# Nanobody replacements against an Enterococcus type III secretion protein

The target was a type III secretion protein from Enterococcus.

Target sequence: MEEKQLQVKIEEYEERKTALKKKDTESDFLINDLQRVYQQQAEILEEFLYYSKGTEAERSARIDLEMLEDERTEAFRTFDAGKEELTELVSQTERKKIQAEDDLLWLQKKKQAQEEEKDA

Starting binder, a nanobody numbered sequentially along its chain: EVQLVESGGGVVQPGRSLRLSCAASGFYIFFYSMHWVRQAPGKGLEWIGNIDFMGTTNYNPSLKSLVTISRDDSTNTLYLQMNSLRAEDTAIYYCARGSVLFIGPTLDEGSLDYWGKGTLVTVSS

A model of the two together, with the target as the first chain:
């Protein structure tokens, strides 16, 4: 019964680890899309700034570009915080799986020792 | 600052459909389990369902045929589609963020740490 429970836990941890790693891979696509969007917006504002030089619009264009960079920095910081939590979950899952595997091995050795004593 | 803002509530006639939105800021819903909960007048909180961090939806069995939860990670928005609305569906509808905390062999998704202010849905003829 306890051995069976450990076997179930190990399988659940492995399935969870696989799912978390898949999620981690998906997050790489999401952050790449986010980076592409901010890069495209920056290119538009930089072009506008180039053509606005010497006009009344120049100051506004510079402010808009600085605000975009601030928004990008905060968005990536927020995304990185979520990514760090995901990475920690993967590590925690692996550690729990290893502990369950060690517990199972100990039970199997104890069971084997008991069977050998009966044969003595 | 973590913030959840529900919208789309209002007065709707019985039998009609309604789609609620929940805009999230300060975090990406991509990383979390997201939930819908409602509270009818004079009643306690009733869990409607969730969409977990893997994209799997789970529903209150009593509501399963009437609701659909979805999300759009690119706009950081959670949705609740409700069909065939009845007077008993009159409630304040909340979105909430679920903690994805892996403490044991099973994931604890029952802890809701941030809530929106809610949006009122009134089903009335």
């Amino acid at each position: 019964m306890e051995e069976k429970q450990l076997q179930v836990k190990i399988e659940e941890y492995e399935e969870r680890k696989t799912a978390l790693k898949k999620k981690d891979t998906e997050s790489d696509f999401l952050i790449n899309d986010l980076q592409r969007v901010y890069q495209q917006q920056a290119e538009i504002l930089e072009e506008f700034l180039y053509y606005s030089k010497g006009t009344e619009a120049e100051r506004s264009a510079r402010i808009d570009l600085e605000m975009l960079e601030d928004e990008r920095t905060e968005a990536f910081r927020t995304f990185d915080a979520g990514k760090e939590e995901l990475t920690e979950l993967v590590s925690q899952t692996e550690r729990k799986k290893i502990q369950a595997e060690d517990d199972l091995l100990w039970l199997q050795k104890k069971k084997q020792a008991q069977e050998e004593e009966k044969d003595a | 600052e973590v913030q959840l803002v529900e919208s789309g509530g209002g007065v709707v006639q019985p039998g009609r459909s309604l789609r609620l939105s929940c805009a999230a800021s300060g975090f990406y819903i991509f990383f979390y389990s997201m939930h819908w909960v409602r509270q009818a007048p004079g009643k306690g909180l009733e869990w409607i369902g969730n969409i977990d961090f893997m994209g799997t939806t789970n529903y209150n069995p009593s509501l399963k045929s009437l609701v659909t939860i979805s999300r759009d990670d690119s706009t950081n928005t959670l949705y609740l589609q409700m069909n065939s609305l009845r007077a008993e569906d009159t409630a304040i509808y909340y979105c909430a963020r679920g903690s994805v905390l892996f403490i044991g062999p099973t994931l604890d998704e029952g802890s809701l740490d941030y809530w929106g202010k809610g949006t009122l849905v009134t089903v009335s003829s």

Every structure and binding effect described here was computed, not measured.

## 1. F30V/L107I

Binder F30, in CDR1, lay against target K23, E26, S27 and L30, with a backbone hydrogen bond to K23. L107, in CDR3, had no steady contact. The predicted effect of F30V/L107I was greatly reduced target engagement relative to the start. No reliable pose emerged; valine may have been too short to cover that stretch of helix.

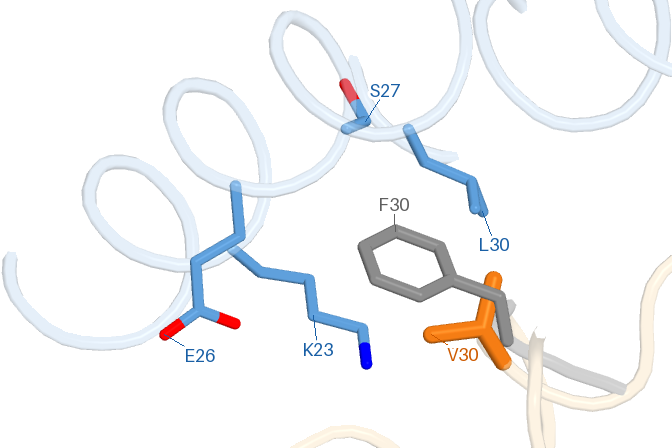
F30V laid onto the earlier pose, with the old side chain gray, the new one orange and target K23, E26, S27 and L30 blue. The close-ups each come from a single predicted structure, whose polar contacts are dashed; some don't hold up in repeat predictions, and the text doesn't count them.

## 2. F31R/M54F

Binder F31, in CDR1, touched target S27, F79, G82, K83 and L86, while M54, in CDR2, touched target A19. With F31R/M54F, the modelled binder appeared to bind far less tightly than the start. Its placement was uncertain, but arginine plausibly suited neither the hydrophobic patch nor the positive charge of target K83.

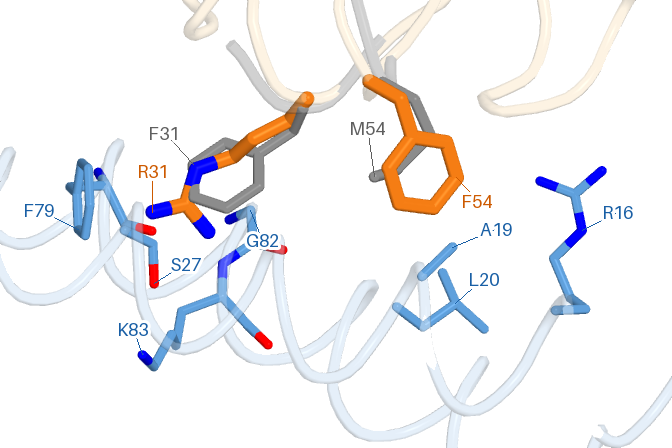
F31R/M54F on the earlier pose, near target A19, F79, G82 and K83.

## 3. F31E/F53E

Binder F31 occupied the patch around target F79. F53, in CDR2, rested on target L20 and K23 and made a backbone hydrogen bond to the latter. F31E/F53E made predicted binding much weaker than at the start, leaving no dependable pose. Glutamates can pair with lysines, but that probably could not repay the loss of two hydrophobic rings.

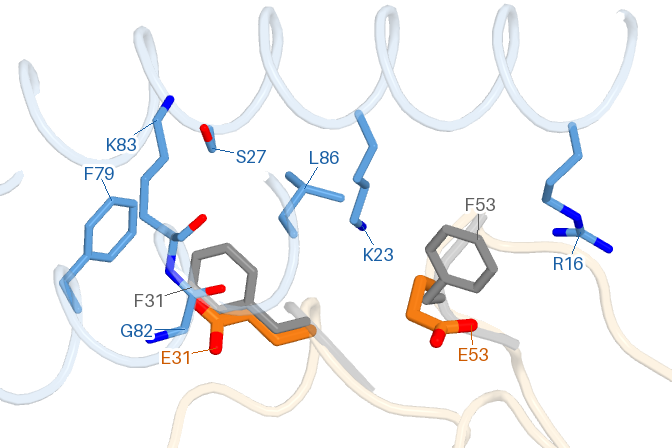
F31E/F53E on the earlier pose, near target K23, F79, K83 and L86.

## 4. F30D/F31V

Together, binder F30 and F31 spanned the target surface from K23 and L30 across to F79 and L86. After F30D/F31V, the computed interface was plausibly far less stable than the starting one. New contacts could not be assigned, though two smaller side chains, one charged, would likely bury less nonpolar surface.

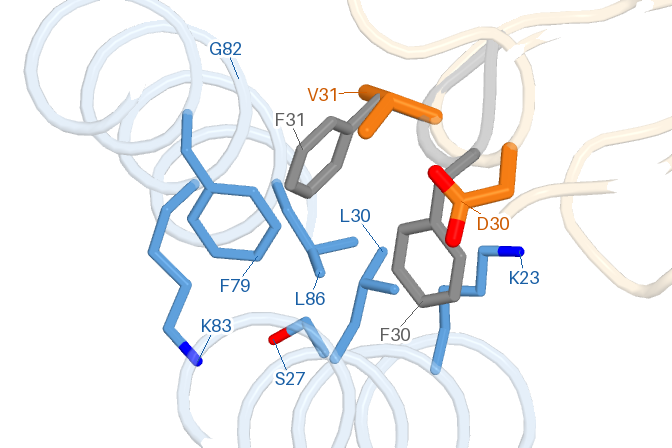
F30D/F31V on the earlier pose, near target K23, S27, L30 and F79.

## 5. F27M/F31Y

Binder F27, in CDR1, only grazed target T78, whereas binder F31 lay over target G82 and its neighbours. Compared with the start, F27M/F31Y produced much looser predicted binding and no trustworthy pose. Glycine lets a ring approach a helix closely, so tyrosine's hydroxyl may have lacked room. The methionine could also have disturbed the loop.

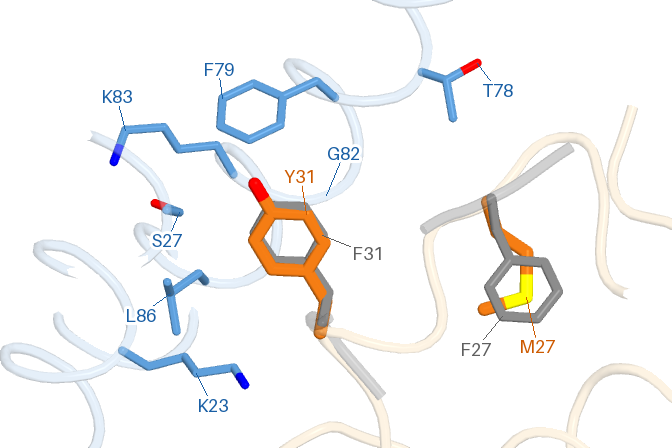
F27M/F31Y beside target T78, F79, G82 and K83.

## 6. Y28F/T106V

Binder Y28, in CDR1, contacted target T78 and F79; T106, in CDR3, had no lasting contact. With Y28F/T106V in place, the binder was predicted to outbind the start, and both replacements were carried forward.

Binder F28 kept the old contacts and added target L34 and A75, while V106 still had no steady partner. The pose shifted: binder F53 gained target L86, binder F31 lost target S27 and L86, and binder F30 lost its hydrogen bond. Removing the hydroxyl may have let the ring settle among nonpolar residues, although neither replacement was tested alone.

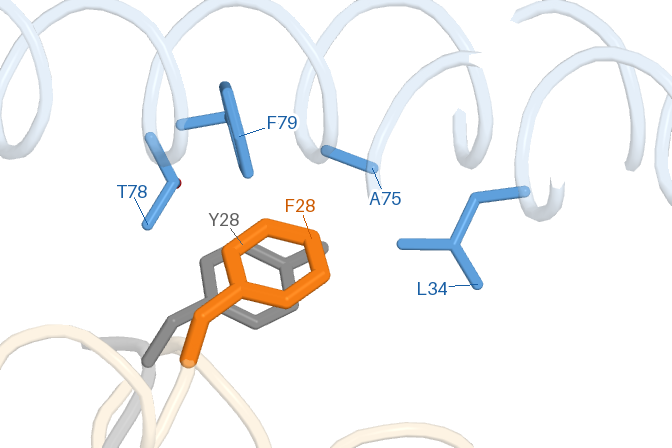
Y28F beside target L34, A75, T78 and F79.

## 7. F28R/F31Y

Binder F28 now touched target L34, A75, T78 and F79, and binder F31 touched target F79, G82 and K83. F28R/F31Y sharply reduced predicted engagement relative to the best design so far. No convincing pose remained, perhaps because both replacements brought polar groups to a largely nonpolar surface.

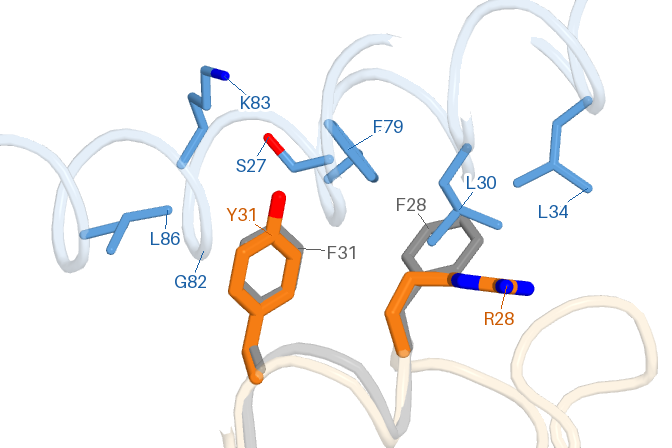
F28R/F31Y on the earlier pose, near target L34, F79, G82 and K83.

## 8. M54R/L101V

Binder M54 lay against target A19, L20 and K23, and L101, in CDR3, against target L89. With M54R/L101V, the binder was expected to bind far less tightly than the best design so far. It could not be placed reliably. Arginine may have repelled target K23, and valine may have fallen short of target L89.

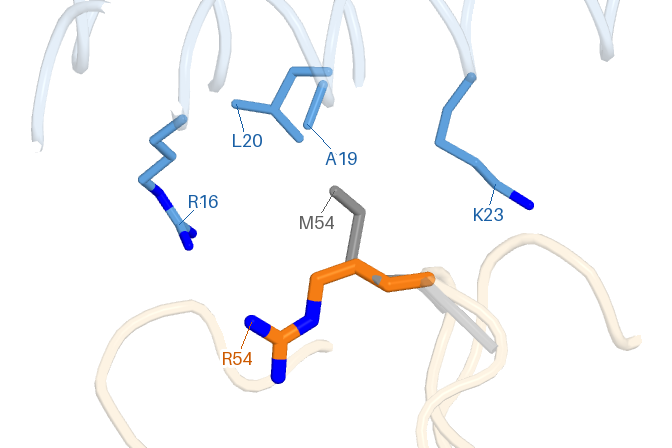
M54R on the earlier pose, near target R16, A19, L20 and K23.

## 9. F28N/M54Y

Binder F28 covered the patch between target L34 and F79, while binder M54 met target A19, L20 and K23. F28N/M54Y left predicted binding about the same as in the best design so far, and was not carried forward.

Binder N28 touched only target F79, and Y54 only target A19. Elsewhere, binder F30 regained its hydrogen bond to target K23, F31 regained target S27, and framework D73 reached target L30. These gains may have offset the lost packing.

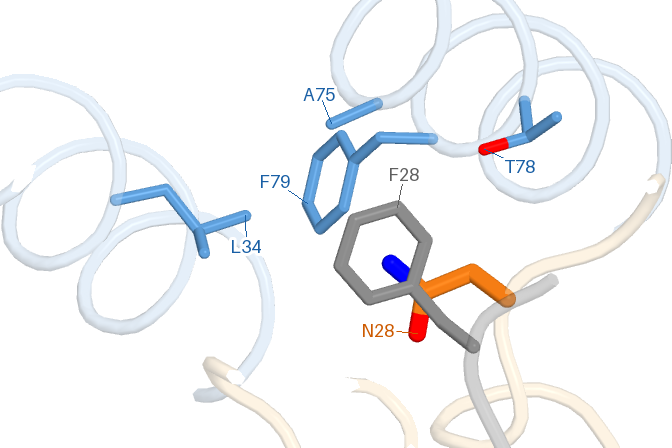
F28N beside target L34, A75, T78 and F79.

## 10. F27N/F30R

Binder F27 brushed target T78, and binder F30 lay along target K23, E26, S27 and L30. After F27N/F30R, the modelled interface was plausibly much less stable than that of the best design so far. No clear pose formed. Arginine might have paired with target E26, but probably replaced the ring's packing poorly; asparagine may also have unsettled CDR1.

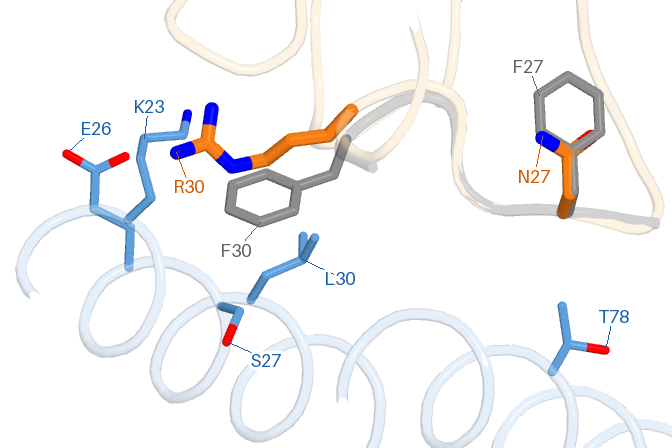
F27N/F30R on the earlier pose, near target K23, E26, L30 and T78.

## 11. F31Y/F53D

Binder F31 contacted target F79, G82 and K83, while binder F53 contacted target L20, K23 and L86. Compared with the best design so far, F31Y/F53D produced far looser computed binding. The new contacts were uncertain. Aspartate likely gave up hydrophobic packing, and tyrosine may again have fitted badly.

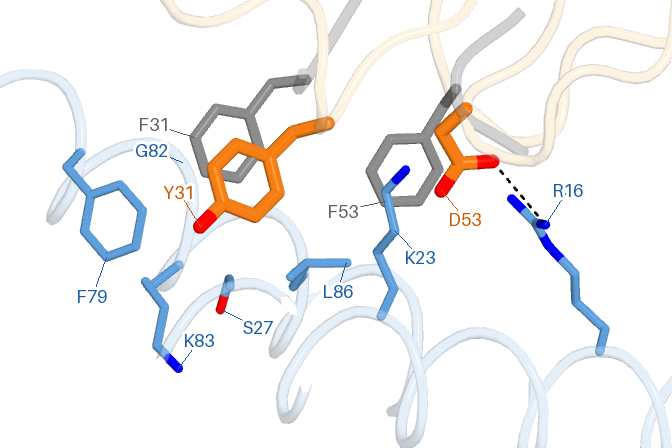
F31Y/F53D beside target K23, F79, G82 and L86.

## 12. F28V/F53W

Binder F28 reached target L34, A75, T78 and F79, and binder F53 bridged target L20, K23 and L86. With F28V/F53W in place, the binder was predicted to fall far short of the best design so far.

Binder V28 kept only target F79. W53 held target L20 and K23, including the hydrogen bond, but exchanged L86 for A19. Binder M54 lost target K23, although F30 recovered its hydrogen bond and F31 regained target S27 and L86. Design 9 had tolerated similar losses at position 28, so tryptophan's bulk was a possible cause, but the contacts did not settle this.

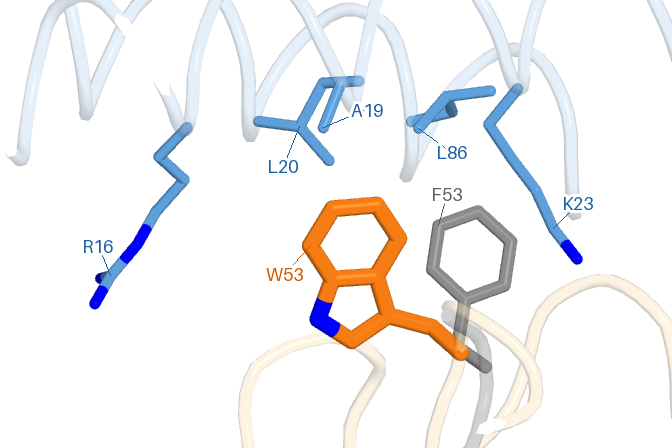
F53W beside target A19, L20, K23 and L86.

## 13. E109L/S111G

Binder E109 and S111, both in CDR3, made no consistent contact with the target. E109L/S111G improved predicted engagement relative to the best design so far, and both replacements were kept. Neither new residue made steady contact either, so the contacts did not explain the gain. A change in loop shape or charge may have helped indirectly.

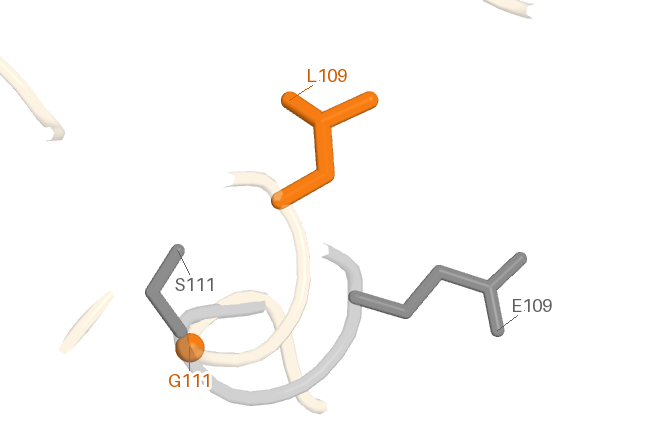
E109L/S111G with the old binder laid onto the new pose, and no target residue close enough to draw.

## 14. F28L/F30E

Binder F28 sat between target L34 and F79, and binder F30 against target K23, E26, S27 and L30. With F28L/F30E, the modelled binder appeared to bind much less tightly than the best design so far. No credible pose resulted. Glutamate may have been repelled by target E26, while leucine offered less surface than the ring it replaced.

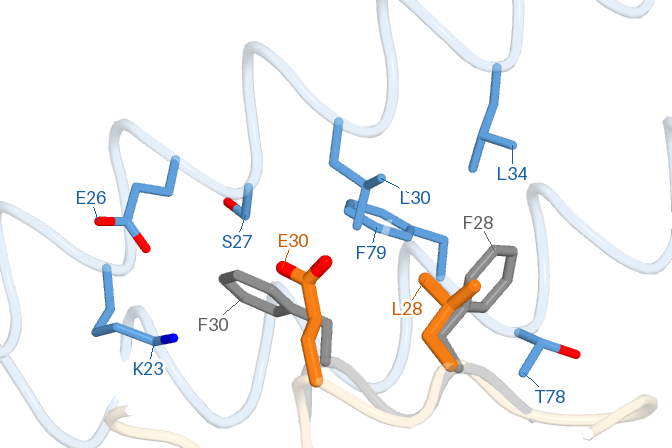
F28L/F30E on the earlier pose, near target E26, L30, L34 and F79.

## 15. L101P/F102L

In CDR3, binder L101 leaned on target E85 and L89, while F102 by now had no steady contact. L101P/F102L made predicted binding far weaker than in the best design so far, and the pose was unresolved. Proline restricts the backbone and may have bent the loop as well as removing leucine's packing.

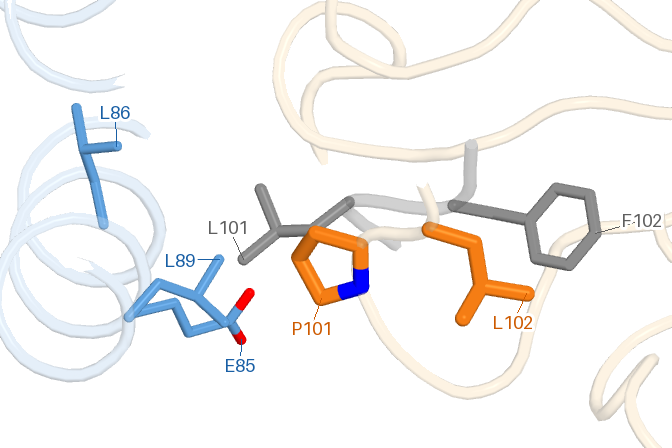
L101P/F102L beside target E85, L86 and L89.

## What the predictions favored

Design 13 was the best overall, carrying Y28F/T106V/E109L/S111G. Its predicted binding was far better than that of the start, with moderate confidence in the modelled interface.

Final sequence: EVQLVESGGGVVQPGRSLRLSCAASGFFIFFYSMHWVRQAPGKGLEWIGNIDFMGTTNYNPSLKSLVTISRDDSTNTLYLQMNSLRAEDTAIYYCARGSVLFIGPVLDLGGLDYWGKGTLVTVSS

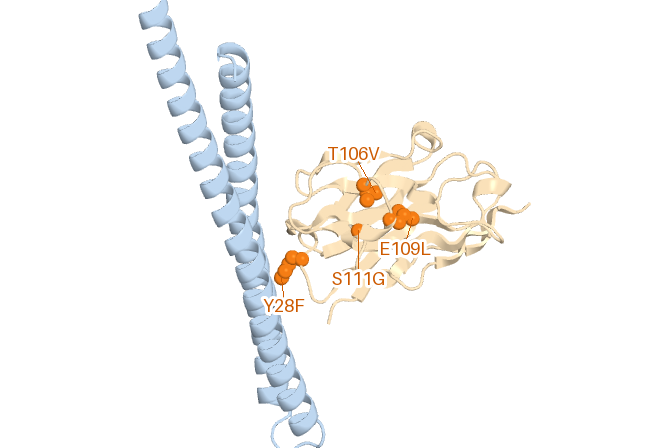
The whole final complex, with the target pale blue, the binder pale orange and side chains that differ from the start as orange spheres.

The predictions favored a hydrophobic binder surface laid across the target's helices. In CDR1, F28 covered target L34, A75, T78 and F79; F30 covered target K23, E26, S27 and L30; and F31 covered target F79, G82 and K83. In CDR2, F53 joined target K23 and L86, with a backbone hydrogen bond to K23, and M54 met target A19 and K23. In CDR3, V100 touched target E85, and L101 touched target E85 and L89. Framework D73 rested on target L30, while framework R71, never varied, remained near the like charge of target K23.

The favored side chains were phenylalanine at binder positions 30, 31 and 53, and leucine at 101. Positions 28 and 54 did well with phenylalanine and methionine, but tolerated asparagine and tyrosine together. V106, L109 and G111 accompanied predicted gains without steady target contact.

Because replacements came in pairs, individual blame remained an inference. With that caution, the predictions argued against charged or smaller residues at binder positions 30 and 31, tyrosine at 31, acidic residues or tryptophan at 53, arginine at 28 or 54, and proline at 101.